The target is a TraR/DksA family transcriptional regulator from Pseudonocardia.

Target sequence: MPVTTHRPPPQRPGRRPGRRPGRREPDPPQLAGLRAALQAERRFRVEQLAVPPSAAVDPDGTALAEVRAAVLDGARRALTDIDDALAAMRQGRYTRCRGCAGPIPWVLLQAIPRTRLCPACQATAVDDAR

Starting nanobody, numbered sequentially along its chain: QVQLQESGGGLVQAGGSLRLSCAASGSTSRIVLMGWYRQAPGKQRELVAAITGSDIAEYANSVKGRFTISRDNAANTVYLQMNSLKPEDTAVYYCNVFLLDGGGDYDAYWGQGTQVTVSS

Here is the predicted structure of the unmutated complex.
């Protein structure tokens, strides 16, 4: 799965900062790179879900079936997040947390492009999912 | 599983300095982001600084130029050097790490927090 990691350039004299002081918003080329990474991961996950079960595993392969089910569940969850992230990009809300509407750290978006929650809301979502 | 141990907080006069440390232990090879957040009474937890494994760093505007985040990959430790401290920096400071698992999911881990108090 290709995930494009983009290193932002150093701040330099004469460069215009992003639209909001203090936090770097992705510029149009960075956003296009993240969109391409999301689209590539989307294709990979769709292909992952399209692979039929191996006949060699079916009769008695409970442990292999459990591993395969977990992989497919992960792919489905990733697709949900990817599609939400792509929609957020089209709507101009990609950098905003789905839980609190506050900013998602841009270095987090670079590391995990399909992230939809800031770190604080991610901790809350894990607790609530129990 | 990752466990975080924070240290370095305390009481300091305005204009002073503190250095926070956060050591990560456990399954640390999948850490993609480490950082510091703070929460003052009655306020939401906010980003202070975060750093990737490639040393790309981000800072809140209120601390840029005064705070420096760094990491020691060999010790799985992240540091926050806080200079020119102001009373408005008073908060509980939390260490945070993100791991990316093999299925593409991610998990966040938090430290228990360390108090920083800056008196005027």

The structures, and every gain, loss or tie described here, are computed rather than measured.

## Variant 1: positions 33 and 103

Summary for Leu33→Val/Gly103→Leu in the binder: a predicted improvement. In CDR1, the smaller valine keeps leucine's hydrophobic contact with target Val107 and Leu108. In CDR3, Gly103 only grazes target Arg45, whereas Leu103 forms a backbone hydrogen bond to it. Either swap could be responsible, and both carry forward.

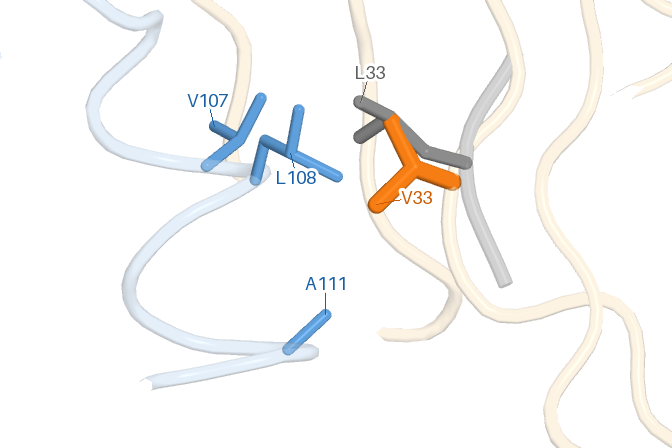
Leu33→Val, with the old side chain gray, the new one orange, and target Val107, Leu108 and Ala111 blue. Each close-up shows one of several predicted models, with close polar atoms joined by dashes; the text follows the consensus of the predictions, so the two can differ.

## Variant 2: positions 33 and 57

Under Val33→Ala/Ala57→Glu, predicted binding is impaired. Ala33 loses contact with target Val107 and Leu108, while Glu57 in CDR2 adds only a faint touch on that valine. Alanine is probably too short for this hydrophobic patch, though the glutamate may also contribute. Neither swap is kept.

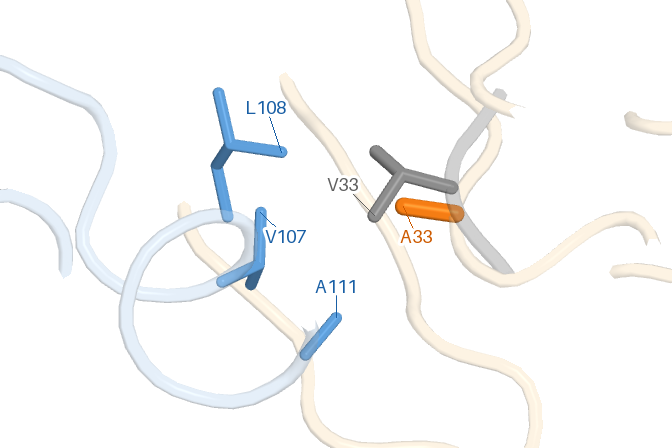
Val33→Ala beside target Val107, Leu108 and Ala111.

## Variant 3: positions 98 and 106

The binder bearing Phe98→Asp/Tyr106→Arg is predicted to fall far short of the running best. In CDR3, Phe98 lies against target Leu108, Ile112, Pro119 and Gln122, and Tyr106 against target Ile112. The variant cannot be placed reliably, so its contacts are unknown. Charges probably suit this largely nonpolar surface poorly, and both swaps are dropped.

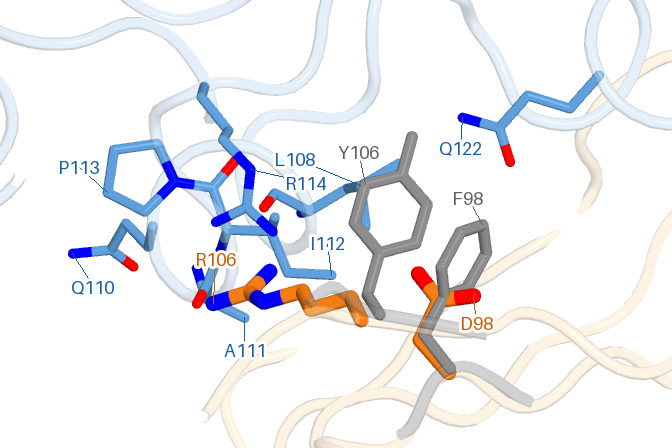
Phe98→Asp/Tyr106→Arg laid onto the earlier pose, near target Leu108, Ile112, Arg114 and Gln122.

## Variant 4: positions 58 and 105

With Glu58→Val/Asp105→Tyr, the binder is expected to bind far more weakly than the running best. Glu58 in CDR2 rests against target Pro105, Trp106 and Val107 and hydrogen-bonds to the backbone of the latter two. Asp105 in CDR3 forms salt bridges with target Arg77 and Arg114. The new pose is uncertain, but valine's side chain cannot hydrogen-bond and tyrosine lacks the charge, so either loss could matter. The running best stands.

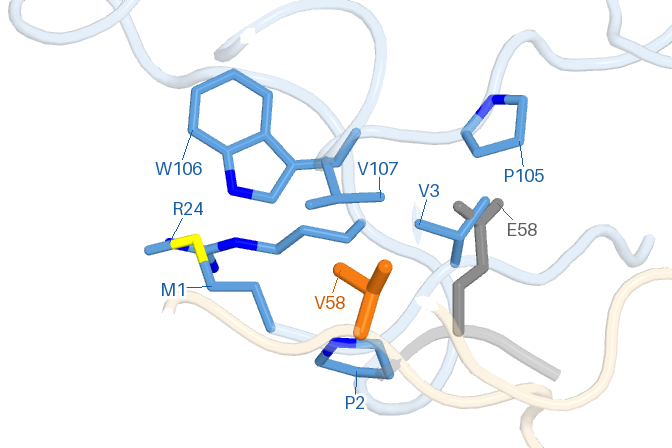
Glu58→Val with target Arg24, Pro105, Trp106 and Val107.

## Variant 5: positions 103 and 105

Relative to the running best, Leu103→Arg/Asp105→Thr makes the modelled interaction weaker. Binder residue 103 loses its backbone hydrogen bond to target Arg45 and brings a positive charge near target Arg77. Thr105 only brushes target Arg77 and Arg114, where aspartate forms salt bridges. This arginine-rich region appears to disfavor a more positive loop, and neither swap is retained.

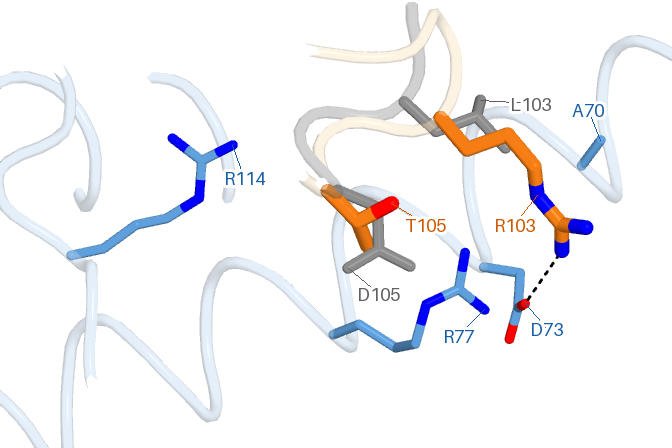
Leu103→Arg/Asp105→Thr, with the old binder laid onto the new pose, near target Ala70, Asp73, Arg77 and Arg114.

## Variant 6: positions 56 and 58

For the Ile56→Val/Glu58→Leu variant, predicted affinity falls sharply. Ile56 in CDR2 only skims target Val107 and Gln110, whereas Glu58 bonds to the target backbone. That makes the glutamate the likelier loss, although no dependable pose emerges to show it. The pair is discarded.

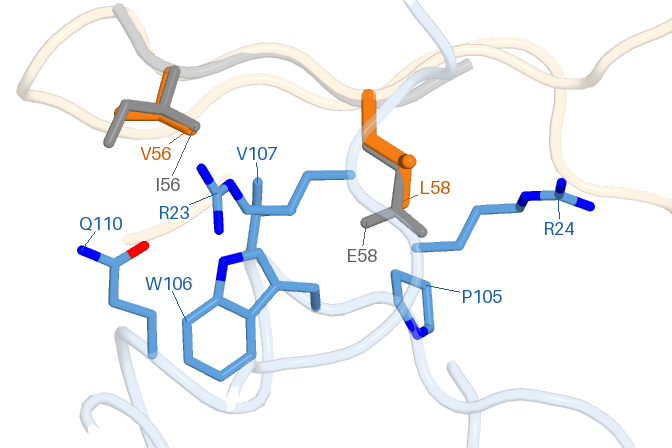
Ile56→Val/Glu58→Leu near target Pro105, Trp106, Val107 and Gln110.

## Variant 7: position 58

Summary for Glu58→Leu alone: a large predicted setback. This swap is enough by itself to leave the binder without a reliable placement. Leucine offers similar bulk but cannot accept hydrogen bonds from the backbone of target Trp106 and Val107, which suggests that filling the space is insufficient. Glu58 stays.

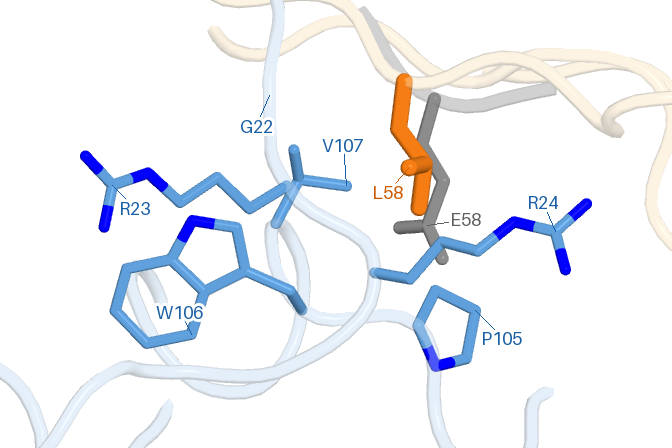
Glu58→Leu beside target Arg23, Pro105, Trp106 and Val107.

## Variant 8: position 106

Computed binding under Tyr106→Asp is impaired. The tyrosine's contact with target Ile112 disappears, and the aspartate manages only a glancing touch on target Val126. The likely cost is giving up nonpolar contact for a charge with no partner. The swap is not kept.

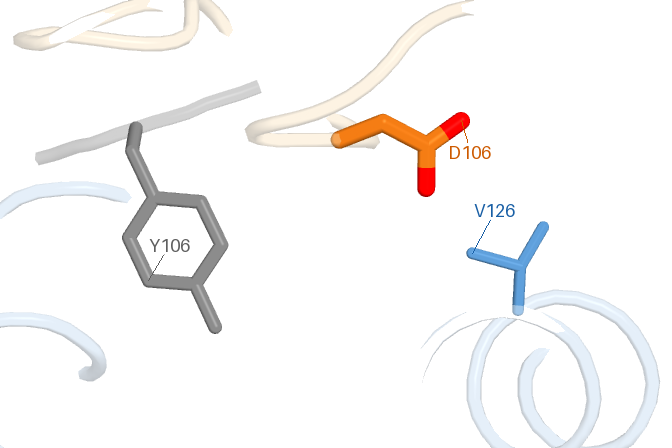
Tyr106→Asp, with the old binder laid onto the new pose, near target Val126.

## Variant 9: positions 32 and 58

The binder bearing Val32→Phe/Glu58→Val is predicted to underperform the running best by a wide margin. Val32 in CDR1 sits against target Ala111 and Ile112, and Glu58 holds the backbone of target Trp106 and Val107. The variant has no trustworthy pose. Losing the glutamate could explain the whole drop, so little can be said about Phe32. Both swaps are dropped.

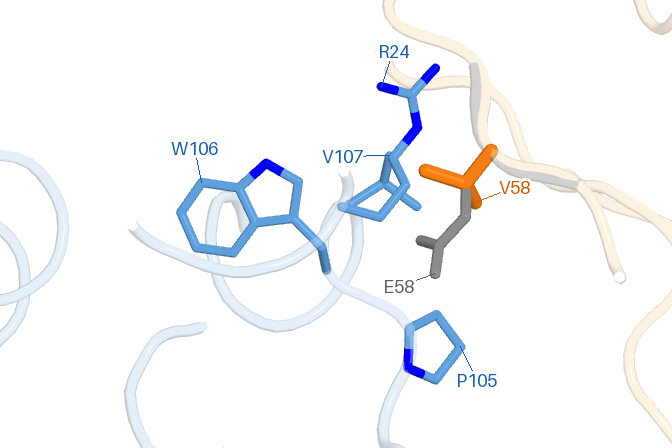
Glu58→Val laid onto the earlier pose, with target Arg24, Pro105, Trp106 and Val107.

## Variant 10: positions 33 and 100

With Val33→Ile/Leu100→Phe, the binder is expected to bind more weakly. Ile33 keeps target Leu108 but trades target Val107 for Ala111, which binder Val32 stops contacting. Neither residue at CDR3 position 100 engages the target consistently. The extra bulk at 33 may disturb CDR1's fit, but its effect is not isolated. The running best is unchanged.

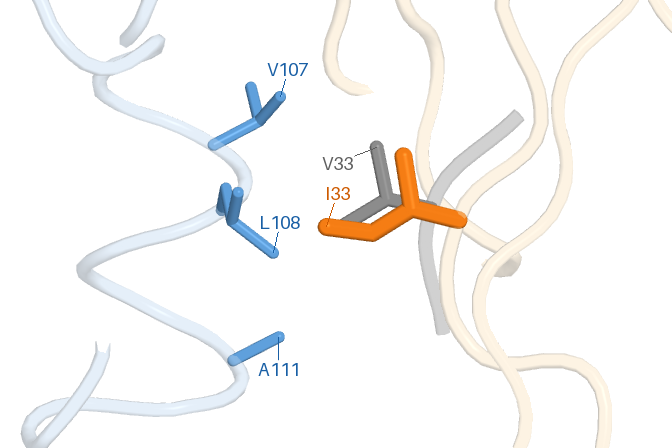
Val33→Ile beside target Val107, Leu108 and Ala111.

## Variant 11: positions 56 and 98

Relative to the running best, Ile56→Val/Phe98→Tyr makes the predicted interaction stronger. Val56 remains peripheral, just grazing target Val107. Tyr98 keeps the ring against target Leu108, Ile112 and Pro119, though not Gln122, and binder Gly104 gains a backbone hydrogen bond to target Arg45. Tyrosine may suit a nonpolar patch with a polar rim, but the contacts do not settle which swap helps. Both carry forward.

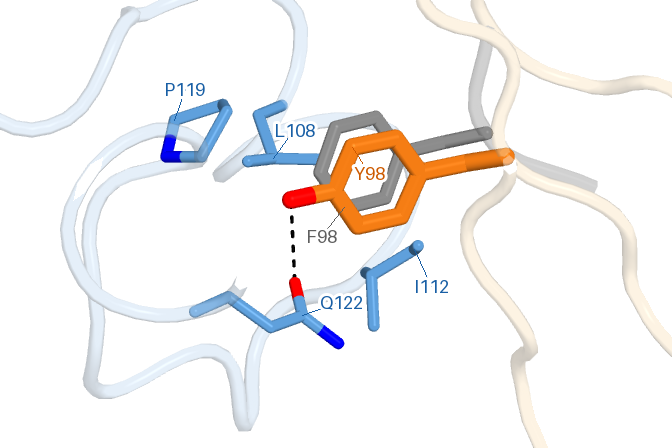
Phe98→Tyr among target Leu108, Ile112, Pro119 and Gln122.

## Variant 12: position 58

For the Glu58→Asn variant, computed affinity falls steeply. Asparagine still bonds to the backbone of target Trp106 and touches target Val107, but loses the hydrogen bond to that valine and the packing against target Pro105 and Trp106. Binder Tyr106 also loses contact with target Arg114. Polarity alone seems insufficient without glutamate's reach, charge or both, and Glu58 is retained.

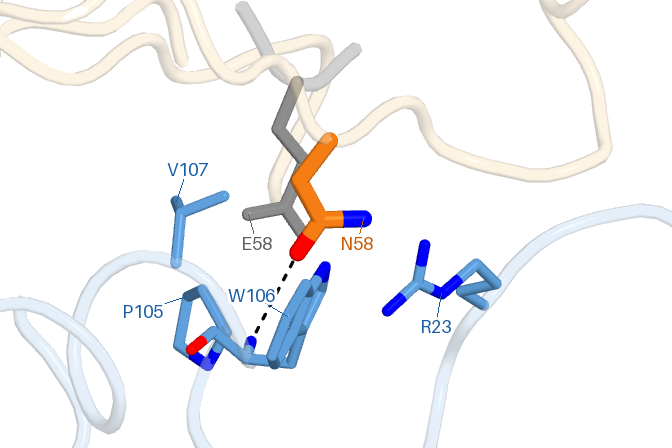
Glu58→Asn with target Arg23, Pro105, Trp106 and Val107.

## Variant 13: positions 32 and 104

Summary for Val32→Pro/Gly104→Ala: a roughly neutral change in predicted binding. Pro32 meets target Ile112 as valine does. The pose shifts, and Ala104 keeps the backbone hydrogen bond to target Arg114 but not the one to target Arg45. Binder Asp105 also loses its salt bridge to target Arg114. These links may be dispensable, or their loss offset. Neither swap is adopted.

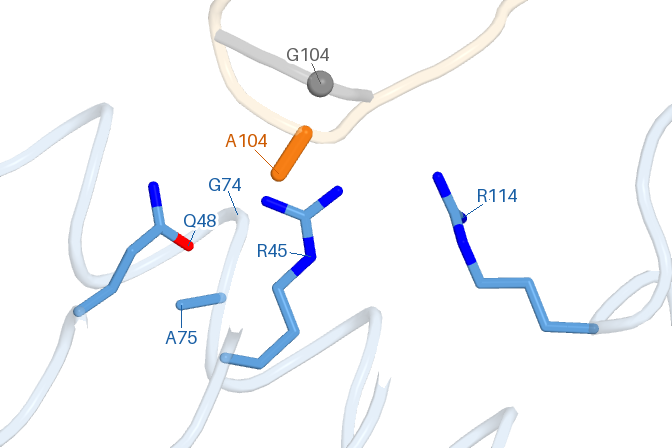
Gly104→Ala near target Arg45, Gly74 and Arg114.

## Variant 14: position 106

Under Tyr106→Pro, modelled binding is improved. Proline gives up tyrosine's contacts with target Ile112 and Arg114, instead resting on target Gln122 and forming a backbone hydrogen bond to it. The pose shifts, bringing binder Leu100, Asp105 and Asp107 against target Ile112, Arg77 and Val126, respectively. Binder Gly104 loses its bond to target Arg45, and binder Asp105 its salt bridge to target Arg114.

Aspartate also removes the ring here yet fares worse, so the benefit plausibly comes from proline's constrained backbone reshaping CDR3. The swap carries forward.

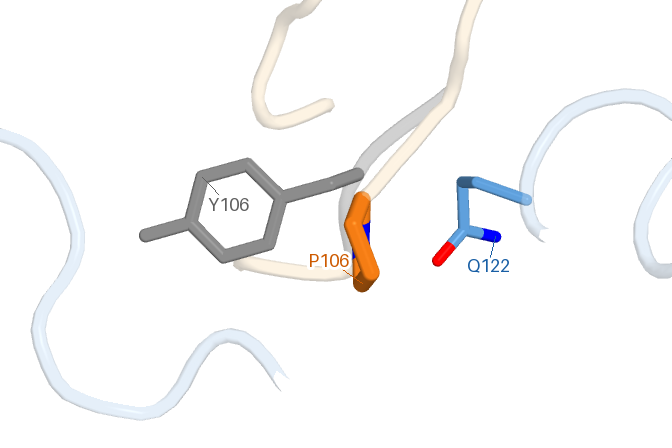
Tyr106→Pro, with the old binder laid onto the new pose, beside target Gln122.

## Variant 15: positions 107 and 109

The binder bearing Asp107→Glu/Tyr109→Ile is predicted to perform much like the running best. Asp107 in CDR3 contacts target Val126 and forms a salt bridge with target Arg130, whereas Glu107 merely brushes target Gln122. Ile109 loses tyrosine's faint touch on target Arg130. The contacts do not explain why these losses cost so little. Neither swap is kept.

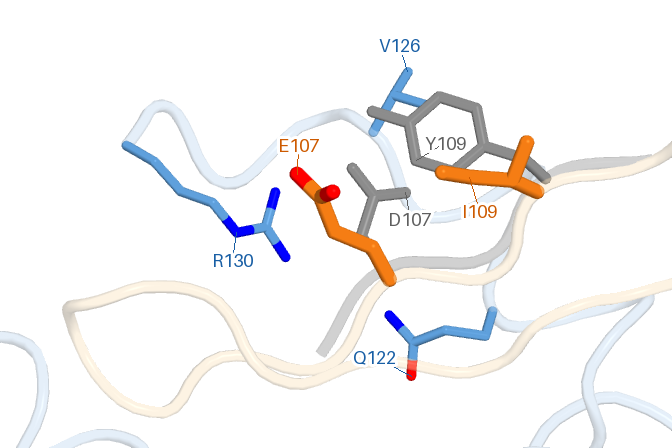
Asp107→Glu/Tyr109→Ile near target Gln122, Val126 and Arg130.

## The final design

The overall best carries Leu33→Val/Ile56→Val/Phe98→Tyr/Gly103→Leu/Tyr106→Pro. It is predicted to be far better than the start, with a confidently modelled interface.

Final sequence: QVQLQESGGGLVQAGGSLRLSCAASGSTSRIVVMGWYRQAPGKQRELVAAITGSDVAEYANSVKGRFTISRDNAANTVYLQMNSLKPEDTAVYYCNVYLLDGLGDPDAYWGQGTQVTVSS

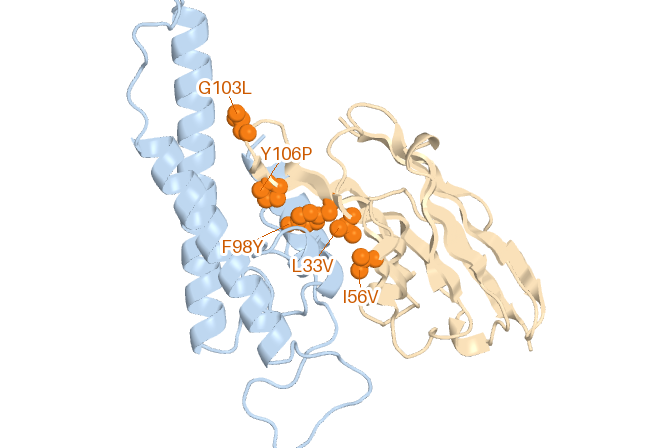
The whole final complex, with the target pale blue, the binder pale orange and side chains that differ from the start as orange spheres.

## What the target wants

The predictions most clearly favor glutamate at binder position 58, bonded to the backbone of target Trp106 and Val107. They also favor an aromatic ring at 98, over target Leu108, Ile112 and Pro119. In the final model, Tyr98 additionally hydrogen-bonds to target Gln122 and the backbone of target Leu117. Compact hydrophobic residues suit binder positions 32 and 33, with valine apparently the best fit tried at 33.

Further along CDR3, the predictions favor Pro106 against target Gln122, an acidic Asp105 facing target Arg77, and a nonpolar Leu103, which ends up against target Ala70 and Val71. Only binder positions 58 and 106 are tested alone, so the other preferences are less certain.

The predictions argue against replacing Glu58, putting a charge at 98 or 106, shrinking 33 to alanine, or making CDR3 more positive where it faces the target's arginines.